# Side-chain changes in a minibinder for a Brassicaceae S-protein homolog

This site on the S-protein homolog from Brassicaceae poses a mixed chemical problem. A greasy helix lies beside strands and loops where aromatic and aliphatic side chains are interspersed with charges and exposed backbone. A binder has to cover the nonpolar surface while giving partners to the polar groups it takes away from water.

The target sequence: MRKYLLSFFLILISFDSMNSLMPPLFRKFNVEIVNLLGFNKKLKVHCKSGSHDFPITYLNSGEKFQFQFTILLTTLYWCNLWQGPNYKHHVVFDAFLPDKDFIDGTCTGMHRNVCSWIAEEDGIYVINKQFQGEYFMYRWDAPSKNTSTGALASEYEFRNT

The starting binder, 64 residues with two helices: NETAEYIRQLFKNYVEAAKALLDEYGDDIYKKIYDYLMEEEKITKKQVKDYEKDRKEYPEKVNQ

Predicted starting complex, target first:
Amino acid sequence: MRKYLLSFFLILISFDSMNSLMPPLFRKFNVEIVNLLGFNKKLKVHCKSGSHDFPITYLNSGEKFQFQFTILLTTLYWCNLWQGPNYKHHVVFDAFLPDKDFIDGTCTGMHRNVCSWIAEEDGIYVINKQFQGEYFMYRWDAPSKNTSTGALASEYEFRNT
Amino acid sequence: NETAEYIRQLFKNYVEAAKALLDEYGDDIYKKIYDYLMEEEKITKKQVKDYEKDRKEYPEKVNQ
């Protein structure tokens, strides 16, 4: 089956309407979640995809949770994070989206095929090559009334025409 | 949810492209790809359903 998908992919990239939508299929890719919370707080991590439901993991300060996968047609990972010690603050976000602009523009890491999400006191950052460091992505807790205009709206605008 | 809609549309685009190629050229490889995509539809639908459920819920809020 993989041979047929590769042939299909090669044909699709010859069509302009599909080329902009195609993720880089068959690339091995790594996602990591890193706990850089202050005050020695633990980070509770639960990541999932359509085919994987990782065990809930508790990270001590400075620790990371990392996983590897092969990018396929609709590969999507999303993660729930909670700040210790009371686990009151929470965020859910797309840790990997099968979108070329997301992979090449947002979730770049400093090295090829690694996307690093950093949990800090004020929110979740992604390591971004263009900024040569951390770029703010998500605030802790569900957005209320002010999310449409800030850094958290960038993912929404990223999808818009 | 915007991501769920994106995944649905991405899969639909793959299916439409495979069907168009099969209709235009009639080659057996495109039929095999189309049939494979019809099997993958179940997995894609489940992924989107699980994603939408999780994005609506915060699975841990209280000590039990």
């Amino acid at each position: 089956m993989r041979k047929y998908l590769l042939s299909f992919f090669l044909i699709l990239i010859s069509f302009d309407s599909m080329n902009s939508l195609m993720p880089p299929l068959f690339r091995k890719f790594n996602v990591e979640i890193v706990n850089l919370l202050g005050f020695n707080k633990k980070l509770k991590v639960h990541c999932k995809s359509g085919s994987h439901d990782f065990p809930i993991t508790y990270l001590n300060s400075g620790e990371k949770f990392q996983f590897q996968f092969t990018i396929l047609l609709t590969t999507l990972y999303w993660c729930n994070l909670w700040q210790g010690p009371n686990y009151k603050h929470h965020v859910v976000f797309d840790a990997f989206l099968p979108d070329k602009d997301f992979i090449d523009g947002t979730c770049t890491g400093m090295h090829r095929n690694v996307c690093s999400w950093i949990a800090e006191e004020d929110g979740i950052y992604v390591i971004n090559k263009q900024f040569q460091g951390e770029y703010f992505m998500y605030r802790w807790d569900a957005p209320s009334k002010n999310t449409s205009t800030g850094a958290l709206a960038s993912e929404y605008e990223f999808r818009n025409t | 949810n915007e991501t769920a809609e994106y995944i649905r549309q991405l899969f639909k685009n793959y299916v439409e492209a495979a069907k168009a190629l099969l209709d235009e050229y009639g080659d057996d490889i495109y039929k095999k790809i189309y049939d494979y995509l019809m099997e993958e539809e179940k997995i894609t639908k489940k992924q989107v359903k699980d994603y939408e459920k999780d994005r609506k819920e915060y699975p841990e809020k209280v000590n039990q």

Nothing here is measured: all structures and effects on binding are model predictions. Each variant is made from the current lead, the best design so far, and compared with it. Changes are always in the binder.

## I to T at position 7, Y to V at position 51

Binder I7, on the first helix, lies against target T74, L76 and P98. Binder Y51, on the second, rests on target L76 and W78 and hydrogen bonds to D94. With threonine and valine in their places, computed binding goes down sharply, and no reliable pose emerges. Both changes remove nonpolar surface near target L76, so either could be responsible.

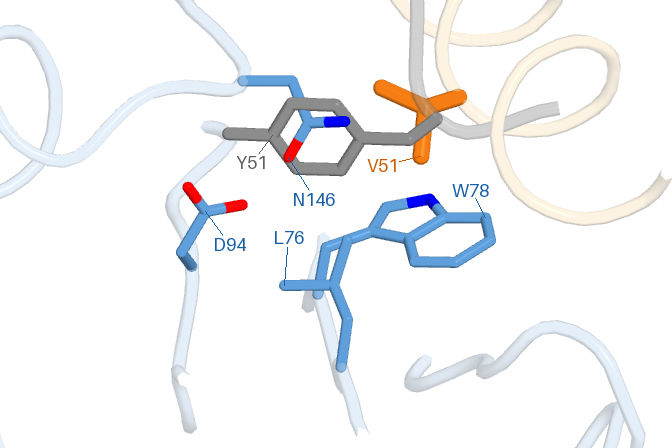
Y to V at position 51, with the old side chain gray, the new one orange, and target L76, W78 and D94 blue. In every panel, a dashed line is a polar contact in that particular model; the discussion ignores those that don't recur across predictions.

## I to E at position 29, R to Q at position 55

On the second helix, binder I29 touches target Y4, while binder R55 touches target V92 and forms a salt bridge with D94. Computed binding is essentially unchanged, and the start remains the current lead. The new residues still reach target Y4 and V92. The salt bridge disappears, perhaps offset by a new hydrogen bond from binder Y58 to target H46.

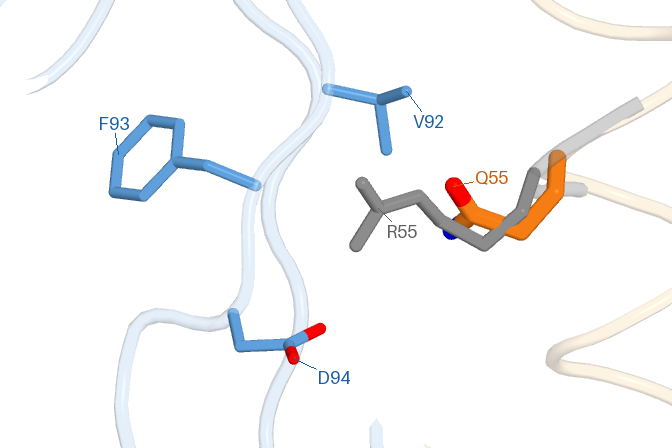
R to Q at position 55, beside target V92, F93 and D94.

## E to Y at position 5, I to F at position 29

Aromatic rings replace binder E5, which has no lasting target contact, and I29, the neighbor of target Y4. This variant is expected to be a weaker binder. Its placement is uncertain, so contacts cannot tell us which ring is the trouble.

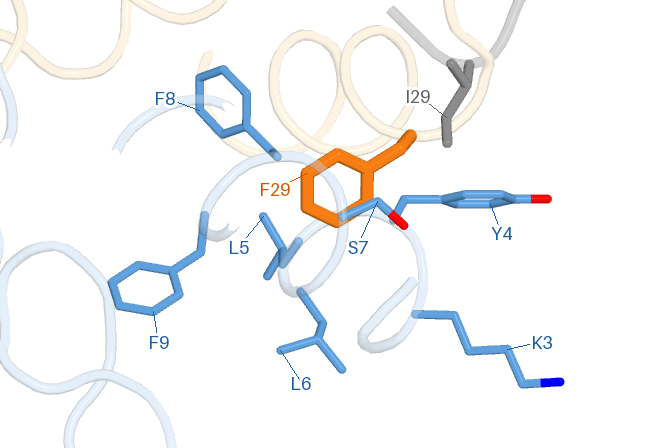
I to F at position 29, with the target helix from K3 to F9.

## Y to V at position 51, Y to T at position 58

Two binder tyrosines become small, branched residues: Y51, which meets target L76, W78 and D94, and Y58, which leans on target H90. The modelled interaction gets much weaker, with no dependable pose. Plausibly, neither replacement reaches far enough to do a ring's job.

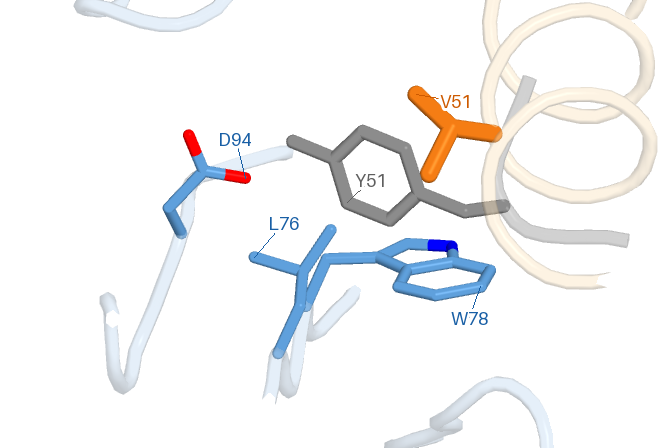
Y to V at position 51, facing target L76, W78 and D94.

## R to Y at position 55, E to L at position 60

Binder R55 pairs with target D94 and touches V92, whereas binder E60 has no regular partner on the target. Exchanging them for tyrosine and leucine is expected to reduce affinity greatly. The complex is poorly defined. Since glutamine is tolerated at 55 in an earlier variant, I suspect the bulky ring or the leucine more than the missing salt bridge alone.

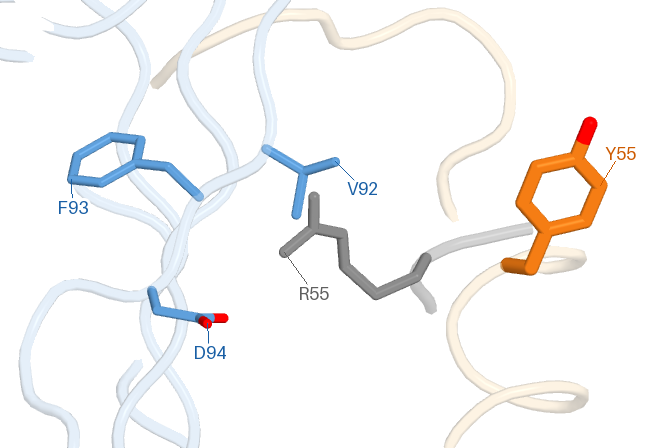
R to Y at position 55, near target V92, F93 and D94.

## F to D at position 11, Y to Q at position 51

Polar side chains replace binder F11, which sits against target T74, and binder Y51, which spans target L76, W78 and D94. Computed binding falls steeply, leaving no trustworthy pose. Two aromatic surfaces are gone, and the aspartate may also be costly to bury.

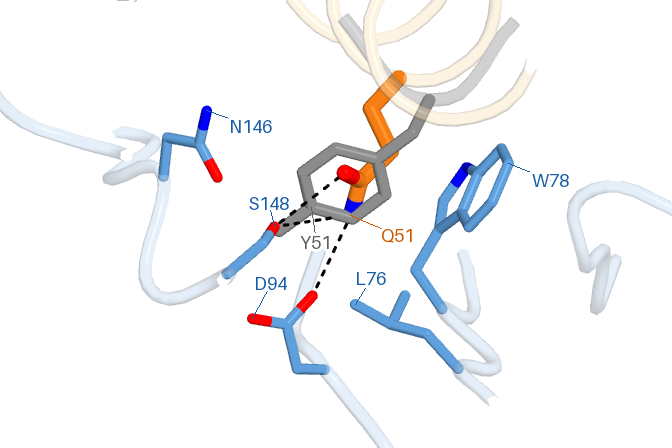
Y to Q at position 51, with target L76, W78 and D94.

## Y to V at position 14, Y to E at position 51

Binder Y14 nestles among target F8, L12, M22 and L73, and binder Y51 offers its hydroxyl to target D94. The variant is expected to be a far weaker binder. Its contacts cannot be assigned, but valine probably underfills the hydrophobic cluster, and glutamate could repel target D94.

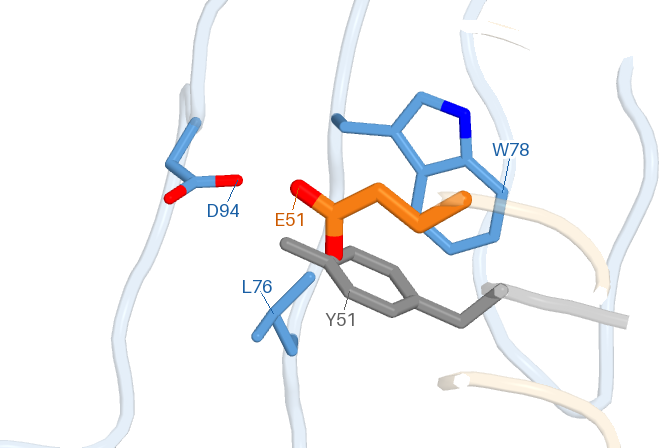
Y to E at position 51, next to target L76, W78 and D94.

## Q to Y at position 47, Y to L at position 51

Binder Q47 hydrogen bonds to the target backbone at G50 and T74, and shares target L76 and W78 with binder Y51, one turn along. The modelled interaction weakens greatly, and the binder finds no clear position. Tyrosine may not reproduce the amide's hydrogen bonding geometry, and leucine has no polar group for target D94.

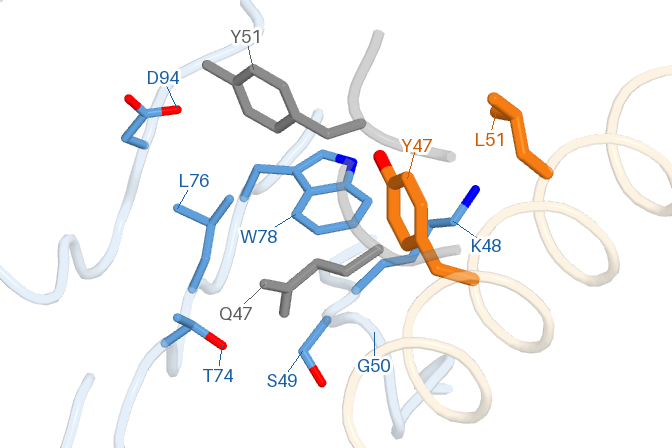
Q to Y at position 47 and Y to L at position 51, with target G50, T74, L76, W78 and D94.

## T to V at position 3, I to L at position 7

Binder T3 touches target L76 and hydrogen bonds to D94, while binder I7 fits among target T74, L76 and P98. Both changes roughly preserve size. Computed binding goes down a long way, with no reliable pose to inspect. Valine lacks the hydroxyl and leucine branches differently, so hydrogen bonding, shape or both may matter.

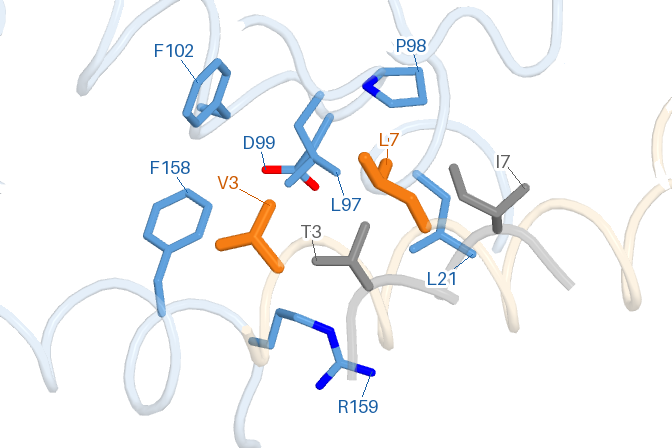
T to V at position 3 and I to L at position 7, with target L97, P98 and D99.

## Y to K at position 6, D to A at position 50

Binder Y6 lies along a target loop, hydrogen bonding to the P98 backbone and to D99. Binder D50 touches target W78. Lysine and alanine here are expected to reduce affinity substantially. The pose is unresolved, but any attraction between lysine and target D99 seems insufficient to replace what is removed.

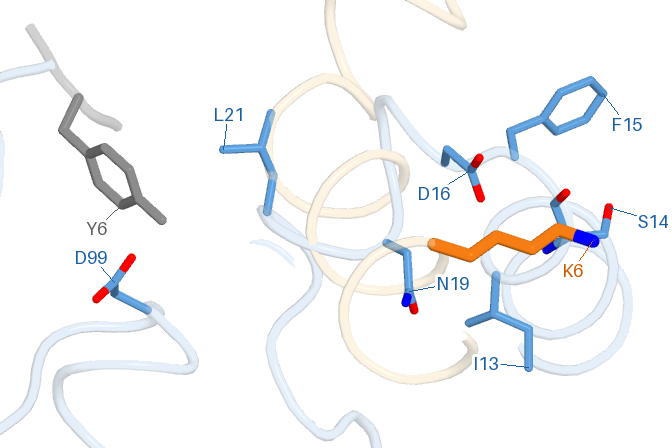
Y to K at position 6, with target F15, D16 and D99.

## Y to L at position 51, E to D at position 60

Leucine replaces the binder tyrosine that meets target L76, W78 and D94, while binder E60, outside the interface, is shortened. The modelled interaction gets far weaker and its geometry uncertain. Because the change at 60 is mild, position 51 is the likelier cause, suggesting that hydrophobicity alone cannot stand in for a ring and hydroxyl.

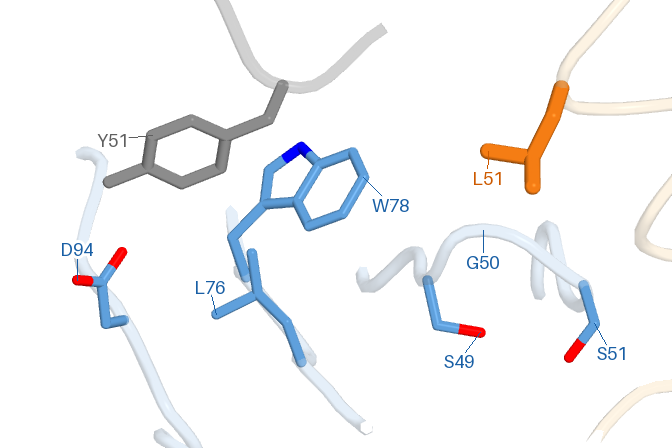
Y to L at position 51, with target G50, L76, W78 and D94.

## Y to A at position 30, P to Y at position 59

Binder Y30 touches target I11, and binder P59, late in the second helix, has no persistent contact. Computed binding goes up sharply, and this variant becomes the current lead, carrying both changes forward.

Binder A30 makes no steady contact and Y59 only grazes target K145, but the pose shifts. Binder Y58 gains target V91, V92 and a hydrogen bond to the H90 backbone, while binder L10, A18 and Y36 lose target P98, F8 and M1, respectively. Removing proline may regularize the helix around position 58, and trimming position 30 may let the binder settle differently. The two effects cannot be separated.

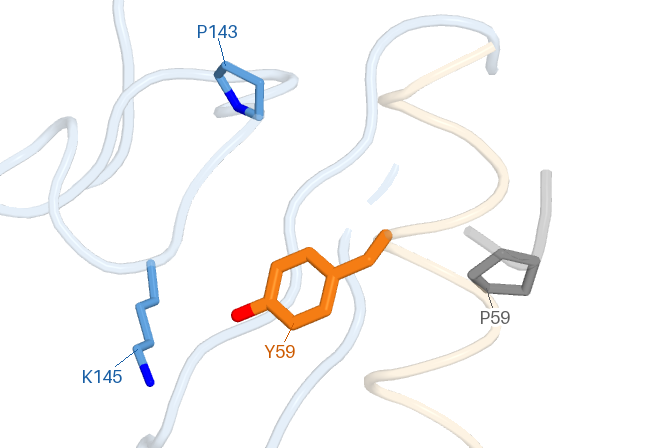
P to Y at position 59, near target P143 and K145.

## L to V at position 37, Y to F at position 58

Binder L37 contacts target F8. Binder Y58 now lies over target H90, V91, V92 and D141, hydrogen bonding to the backbone of H90 and A142. The variant is expected to be a stronger binder, and both changes pass into the current lead.

Binder V37 touches target L73 as well as F8, and F58 keeps the ring's neighbors without the hydrogen bonds. On the first helix, binder L10, N13 and Y14 gain target M18, S17 and T74, respectively. The smaller valine may allow a closer approach, though neither change is tested alone.

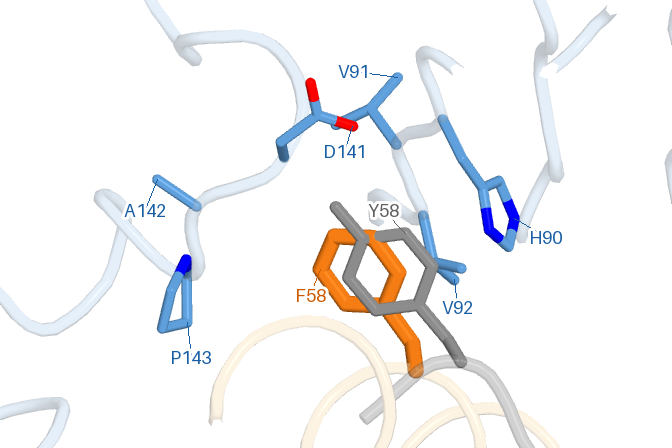
Y to F at position 58, among target H90, V91, V92, D141 and A142.

## I to E at position 29, R to I at position 55

Binder I29 now touches target M1 and Y4. Binder R55 runs along target V92 and F93, bonding to the V92 backbone and pairing with D94. Computed binding drops heavily, and no clear pose remains. Glutamate at 29 is tolerated earlier, which points toward isoleucine, whose side chain cannot hydrogen bond. That comparison is tentative, because the pose has since shifted.

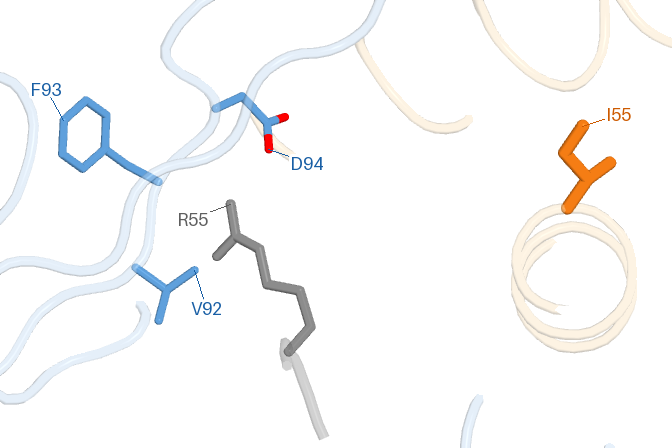
R to I at position 55, alongside target V92, F93 and D94.

## Y to S at position 51, R to K at position 55

Binder Y51 and R55 both engage target D94, with the ring also covering target L76 and W78. Substituting serine and lysine makes the modelled interaction much weaker, with no dependable placement. Keeping the positive charge apparently cannot make up for losing the ring and arginine's multiple hydrogen bond donors.

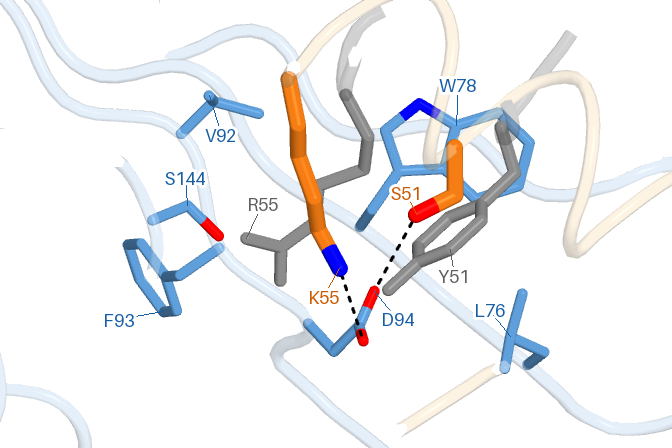
Y to S at position 51 and R to K at position 55, with target L76, W78, V92 and D94.

## Y to F at position 36, Y to N at position 59

Binder Y36 rests on target L73, and binder Y59 has no stable partner. Predicted affinity holds about level, so the current lead stays. Binder F36 keeps target L73 and adds F26, binder I33 gains target F8, and binder N59 just brushes target P143. Position 59 seems not to need a ring, consistent with proline removal having mattered more than tyrosine itself.

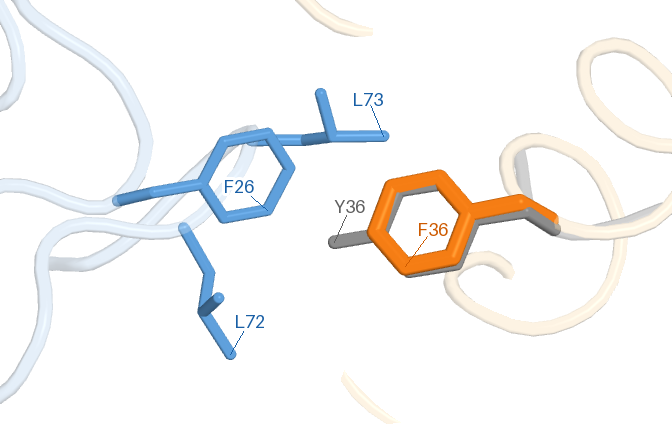
Y to F at position 36, beside target F26, L72 and L73.

## F to I at position 58, V to E at position 62

Binder F58 covers target H90, V91, V92, D141 and A142, and binder V62 touches target D141 and P143. These changes are expected to reduce affinity. Both new side chains reach only target H90, which loses its hydrogen bond with binder K61. Isoleucine probably lacks the breadth for this patch, and glutamate may be repelled by target D141.

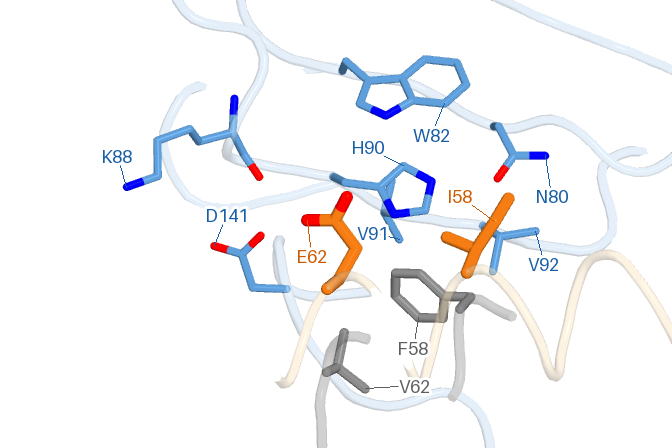
F to I at position 58 and V to E at position 62, with target H90, V91, V92 and D141.

## Q to E at position 9, F to Y at position 58

Binder Q9 hydrogen bonds to target S17, and binder F58 occupies the patch around target V91. The modelled interaction is about as strong as before, and neither change is kept. Binder E9 scarcely reaches target S17, while binder Y58 recovers its bonds to the target backbone at H90 and A142. Binder Y6 also gains a hydrogen bond to target D99. Unless the changes offset each other, the ring at 58 matters more than its hydroxyl.

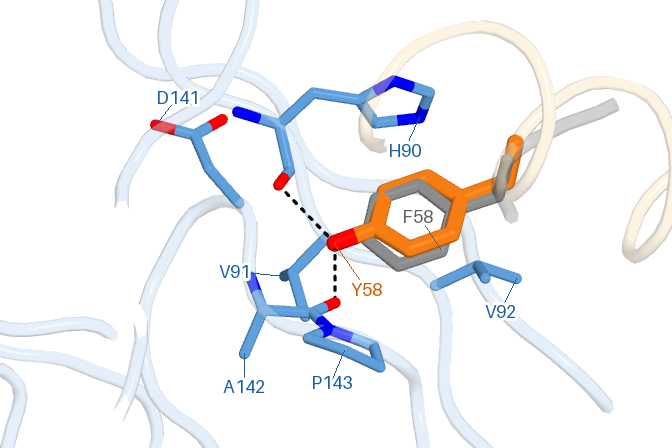
F to Y at position 58, against target H90, V91, V92, D141 and A142.

## What this target wants from a binder

The best design overall combines Y to A at position 30, L to V at position 37, Y to F at position 58 and P to Y at position 59. It has a confidently modelled interface and is expected to be a much stronger binder than the start.

Its sequence: NETAEYIRQLFKNYVEAAKALLDEYGDDIAKKIYDYVMEEEKITKKQVKDYEKDRKEFYEKVNQ

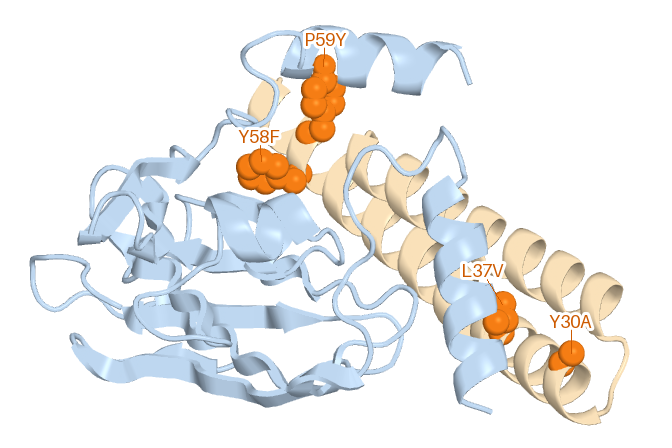
The final complex, with the target pale blue, the binder pale orange and side chains that differ from the start as orange spheres.

The predictions most consistently favor tyrosine at binder position 51, with its ring on target L76 and W78 and its hydroxyl at D94. Around it, they favor keeping binder T3, Y6 and Q47 for hydrogen bonds, and I7, F11 and Y14 for nonpolar contact, although paired changes blur individual contributions. Arginine suits position 55, with glutamine tolerated in the starting pose.

The predictions also favor phenylalanine or tyrosine at 58, valine at 37 and 62, and a small residue at 30 together with no proline at 59. They argue against shrinking the central aromatic side chains, putting carboxylates near target D94 or D141, and trading the polar groups that serve D94 for purely hydrophobic ones.